# Editing a minibinder against YdaF

The target is the putative ribosomal N-acetyltransferase YdaF, from the Terrabacteria group.

Target sequence: MDNKLPVLTTSRLILREISDNDYLDMFEYAKIPYVGPAAGWQPHKSVAETKAVIKMFQGKRKYGQLGVFAIVLKSTNKMIGTIELHTYTMKHKAELGYTLSPSFWGQGLVVEAAKKIIAWGFDTLGLKRIECTTFTNNLQSQRVCEKLGLVYEGLKRKGYLLYDGSIGDLFCYSIIDDEFYERIRHGKWW

Starting binder, 94 residues: VDVRESLRRFLDFLEMRGISRRDVIRLMLKAVDKGKFLDDTDEMIDLLNAHVGGRVTSGQMFNVVSLLMVLLDHFKEVSRDEVKSVLKSFLEEE

Every structure and binding outcome here is a computed prediction, and nothing has been measured.

## H51T

Is binding impaired by H51T?

Prediction: No, it is preserved. Neither histidine nor threonine at this helix 3 position makes steady contact with the target, which probably explains the tolerance. The starting design remains the running best.

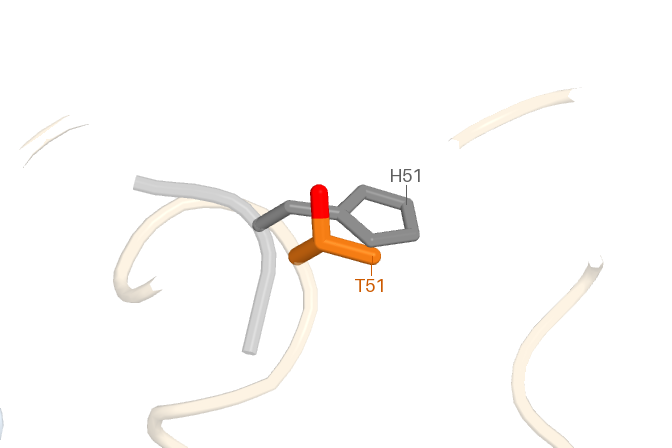
H51T, with the old side chain gray and the new one orange; target residues are blue in these close-ups, but none is near enough to appear here. The close-ups each come from a single predicted structure, whose polar contacts are dashed; some don't hold up in repeat predictions, and the text doesn't count them.

## A50F

How would binding shift if the binder took on A50F?

Prediction: It would probably not shift. The backbone of A50, in helix 3, hydrogen-bonds to the target's Y63. Phenylalanine keeps that bond and also rests against the tyrosine, but the extra contact brings no clear benefit and the edit is set aside.

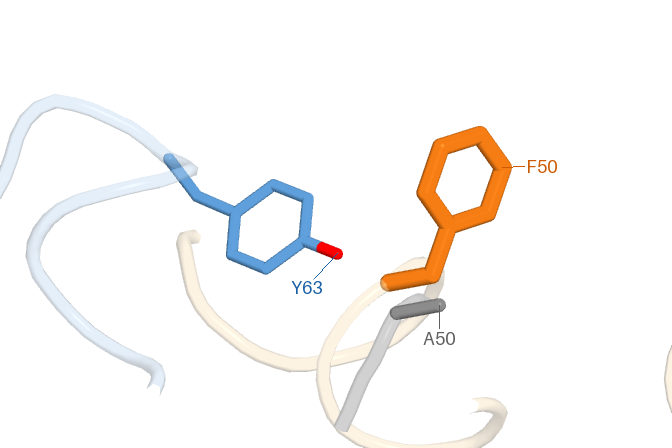
A50F beside the target's Y63.

## I45S

Is my colleague right that the I45S variant binds more poorly than the running best?

Prediction: Yes, it binds more poorly. I45, in helix 3, lies against the target's A52, K55 and M56. With serine, the binder has no reliable placement. A small, polar side chain probably cannot cover this largely nonpolar patch, so I45 stays.

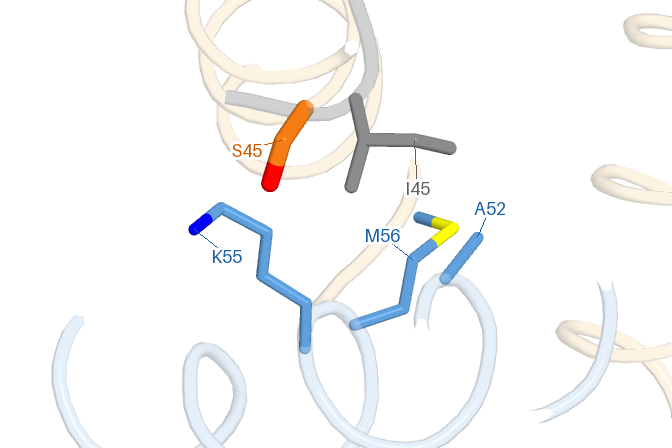
I45S laid onto the earlier design's pose, with the target's A52, K55 and M56.

## G59A

If we introduce G59A, should we expect the binder to improve?

Prediction: Yes, improvement is expected. G59, in helix 4, only grazes the target's W41, while alanine also brushes A39 and Y160. Elsewhere, the binder's R17 gains a hydrogen bond to the backbone of target L162, and its S66 loses one to target Q42. The added methyl group may fill a small gap and steady the helix. This variant becomes the running best.

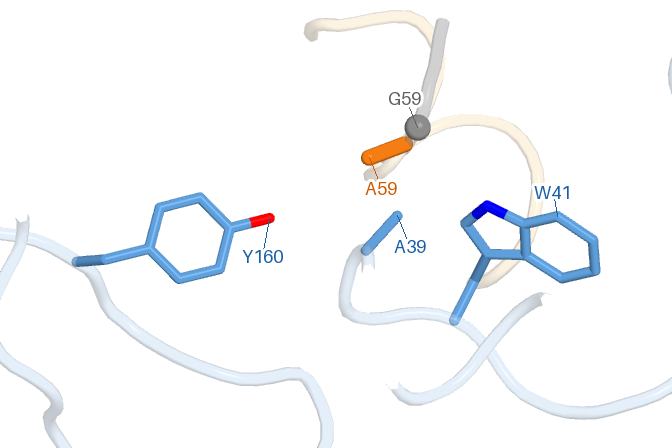
G59A with the target's A39, W41 and Y160.

## F13A

Does F13A cost us anything in binding?

Prediction: Yes, binding weakens. F13, in helix 1, packs against the target's Y163, and alanine loses that contact. Despite some new packing elsewhere, the binder also loses hydrogen bonds to the target's L162 and K55 backbones and its D46 salt bridge to K55. The ring may help seat the wider interface, and it stays.

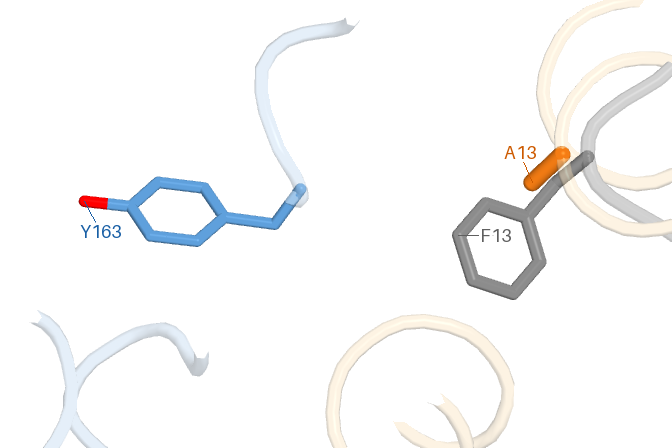
F13A near the target's Y163.

## G54A

Is binding impaired by G54A?

Prediction: Yes, it is impaired. Either residue in this binder loop only skims the target's Y63. However, the binder's D46 and N49 lose their polar links to target K55, and its A50 trades a hydrogen bond to Y63 for packing. The loop may need a backbone shape that glycine adopts more easily, so G54 stays.

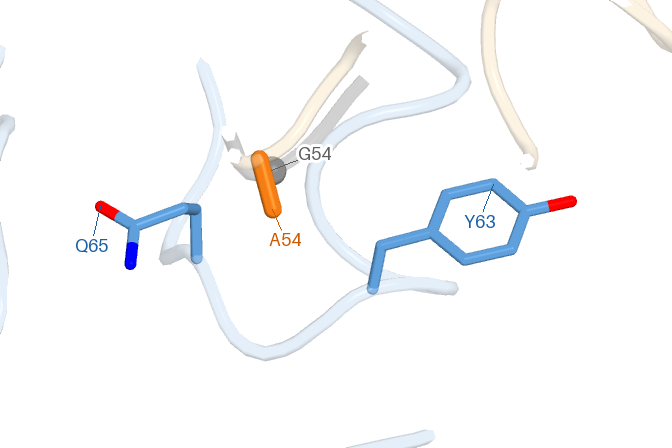
G54A with the target's Y63 and Q65.

## M16I

How would binding shift with M16I?

Prediction: It would probably stay about level. M16, in helix 1, leans on the target's L161, which the shorter, branched isoleucine hardly reaches. The binder's R17 also loses its hydrogen bond to target L162. These losses appear tolerable here, but the running best is unchanged.

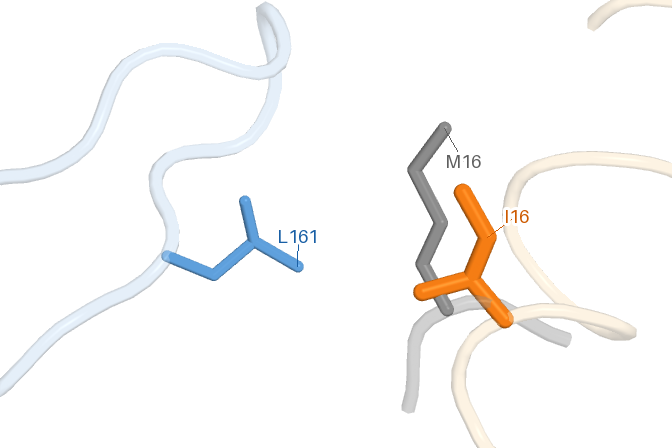
M16I beside the target's L161.

## F13I

My colleague thinks the F13I variant binds more poorly than the running best. Would you agree?

Prediction: Yes, your colleague's view holds. Isoleucine makes only glancing contact with the target's Y163, and the same polar links disappear as with F13A. Being hydrophobic seems insufficient here; the reach or flat face of phenylalanine probably matters. F13 is retained.

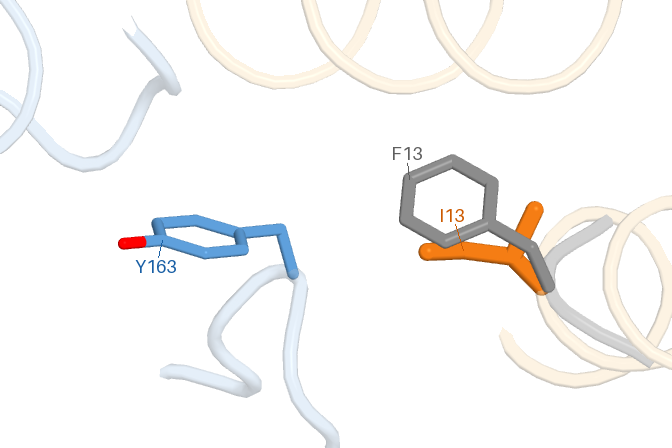
F13I near the target's Y163.

## N63L

If we introduce N63L, should we expect improvement?

Prediction: No, expect a steep decline. N63, in helix 4, hydrogen-bonds to the backbone of the target's G40 and nestles against W41 and Y163. With leucine, no dependable pose emerges. Leucine is similar in size but has no amide, so it probably leaves the target's backbone without a partner. N63 stays.

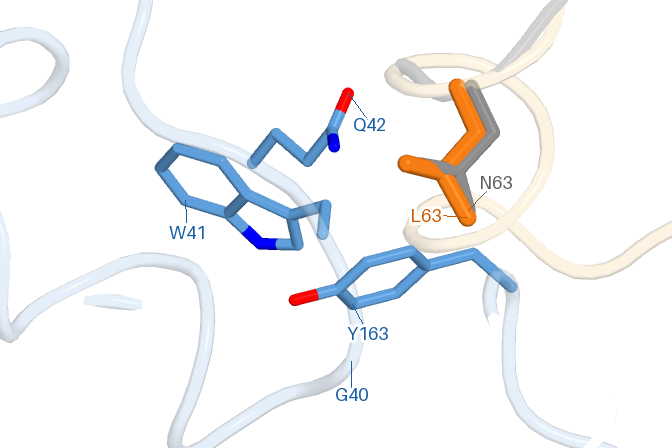
N63L with the target's G40, W41, Q42 and Y163.

## V64A

Does V64A cost us any binding?

Prediction: No, it gains a great deal. V64, in helix 4, touches the target's M56, whereas alanine has no steady target contact. The rearrangement is in helix 3. There, D46 switches its salt bridge from target K55 to K62, and both hydrogen-bonds to and packs against target Y63. The binder's N49 and A50 lose their earlier hydrogen bonds to K55 and Y63, respectively.

Trimming the valine may let the helices settle into a better fit, even at the price of a direct contact. The running best now carries G59A and V64A.

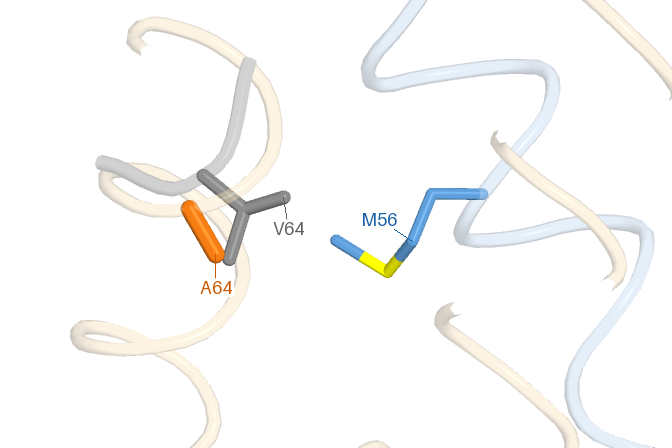
V64A near the target's M56.

## N49R

Is binding impaired by N49R?

Prediction: Yes, severely. N49, in helix 3, now hydrogen-bonds to the backbone of the target's M56 and sits against G59, K60 and Y63. The arginine variant cannot be placed with confidence. A long, positive side chain probably fits badly in this close, lysine-flanked site, so N49 stays.

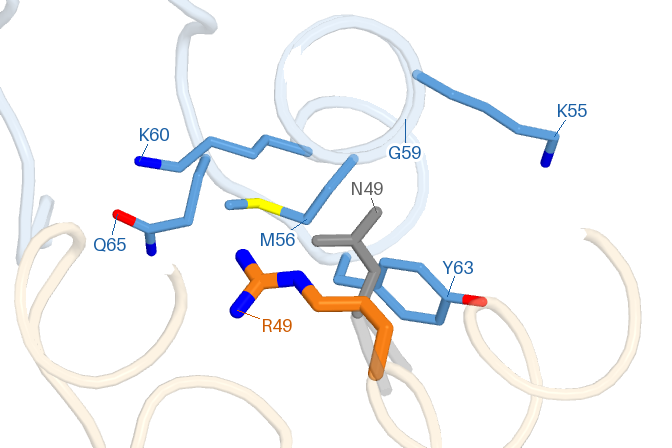
N49R with the target's K55, M56, G59, K60, Y63 and Q65.

## R17K

How would binding shift if the binder took on R17K?

Prediction: It would likely weaken. R17, in helix 1, hydrogen-bonds to the backbones of the target's L161 and L162 and lies along L161. Lysine loses those bonds and scarcely meets L161. Other contacts reshuffle, with the binder's F13 leaving target Y163. The charge is unchanged, so arginine's broad hydrogen-bonding tip probably matters. R17 is kept.

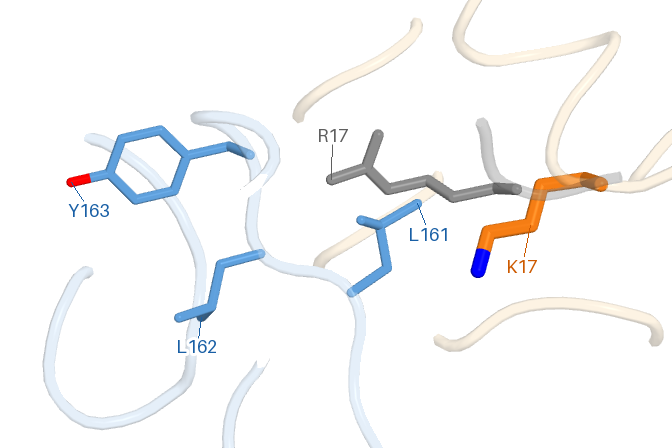
R17K with the target's L161, L162 and Y163.

## V65S

Is it true, as my colleague thinks, that the V65S variant binds more poorly than the running best?

Prediction: Yes, far more poorly. V65, in helix 4, fits against the target's A52, V53 and M56, and with serine the binder's placement becomes uncertain. This hydrophobic patch probably needs nonpolar bulk that serine lacks. V65 stays.

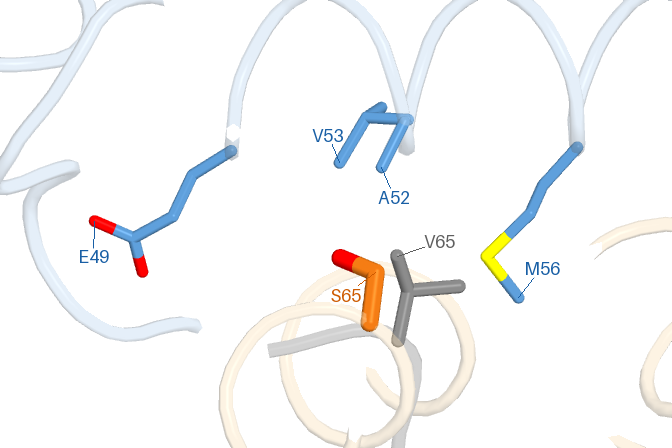
V65S with the target's E49, A52, V53 and M56.

## A50L

Should we expect the binder to improve with A50L?

Prediction: No, expect a decline. A50 now rests on the target's Y63. Leucine makes no steady target contact, and the binder's D46 loses its hold on Y63 too. Since phenylalanine was tolerated before G59A and V64A, size alone is an incomplete explanation; leucine may suit the present arrangement poorly. A50 stays.

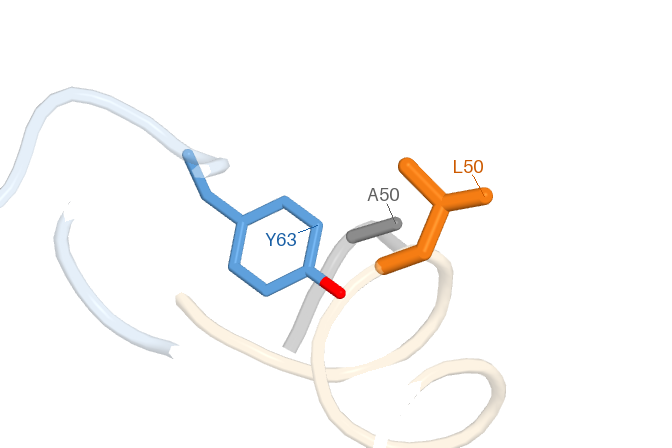
A50L beside the target's Y63.

## F62Y

Does F62Y cost us anything in binding?

Prediction: No, it gains binding. F62, in helix 4, packs against the target's W41, V53, M56 and F57. Tyrosine keeps the aromatic ring and these contacts, apart from V53. Its hydroxyl shows no new hydrogen bond, so the contacts do not explain the gain. F62Y joins G59A and V64A in the running best.

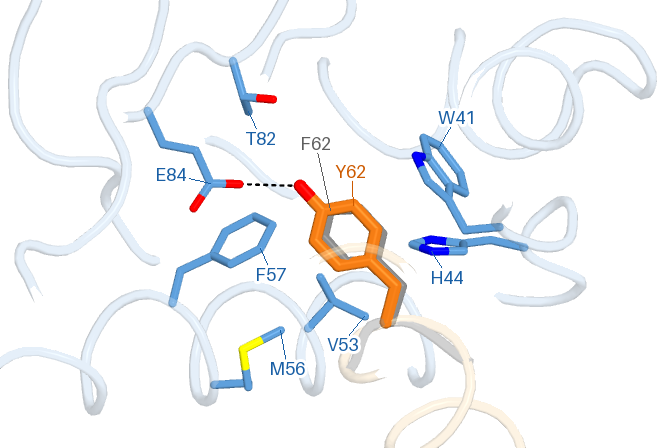
F62Y with the target's W41, H44, V53, M56, F57, T82 and E84.

## S66R

Is binding impaired by S66R?

Prediction: Yes, it suffers. S66, in helix 4, now touches and hydrogen-bonds to the target's E49. Arginine engages target Q42 instead and brings its positive charge close to target K45. Repulsion and the loss of E49 probably outweigh the new bond, so S66 stays.

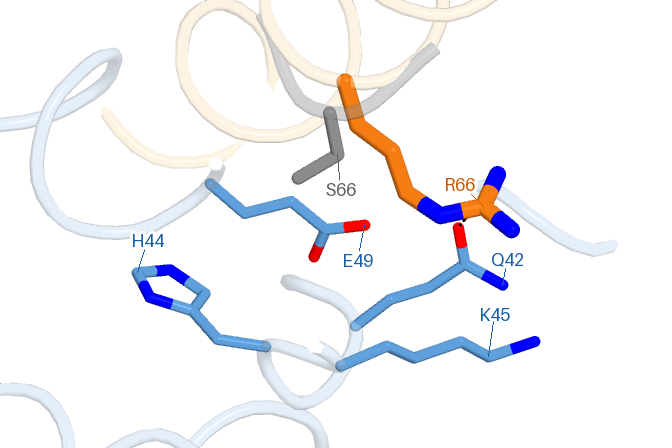
S66R with the target's Q42, H44, K45 and E49.

## V65G

How would binding shift with V65G?

Prediction: It would likely weaken sharply. Glycine loses valine's contact with the target's V53 and only grazes A52 and M56. Although a few contacts form elsewhere, the binder's Y62 leaves M56 and its T57 leaves target Y160. As with serine, missing nonpolar bulk is the likely cause, and glycine may also loosen the helix. V65 is retained.

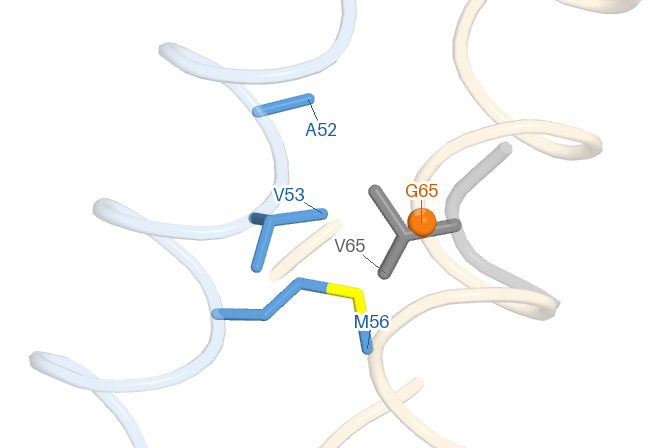
V65G with the target's A52, V53 and M56.

## What the predictions favor

The best design overall carries G59A, F62Y and V64A, and is predicted to bind far better than the start, with a confidently modelled interface.

Final sequence: VDVRESLRRFLDFLEMRGISRRDVIRLMLKAVDKGKFLDDTDEMIDLLNAHVGGRVTSAQMYNAVSLLMVLLDHFKEVSRDEVKSVLKSFLEEE

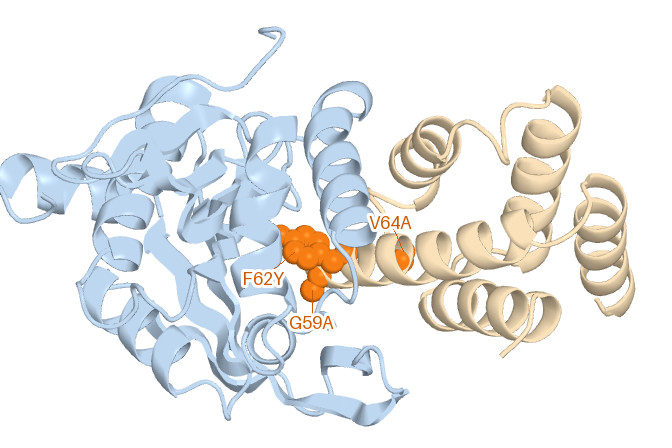
The whole final complex, with the target pale blue, the binder pale orange and the side chains that differ from the start as orange spheres.

The predictions favor nonpolar cover for the target's helix around A52, V53 and M56, supplied by the binder's I45 and V65. They also favor aromatic rings at binder positions 13 and 62: phenylalanine against target Y163, and tyrosine against target W41, M56 and F57.

The target's backbone appears to want well-matched hydrogen-bonding partners: binder N63 at G40 and Q42, N49 at M56, and R17 at L161 and L162. In the final model, the binder's D46 also pairs with target K62 and Y63, and its S66 with target E49.

Small residues are favored at other binder positions, with alanine at 59 and 64 and glycine at 54. The predictions argue against shrinking the nonpolar anchors at 13, 45 and 65, placing leucine at 50 or 63, swapping R17 for lysine, and putting arginine at 49 or 66, close to the target's lysines.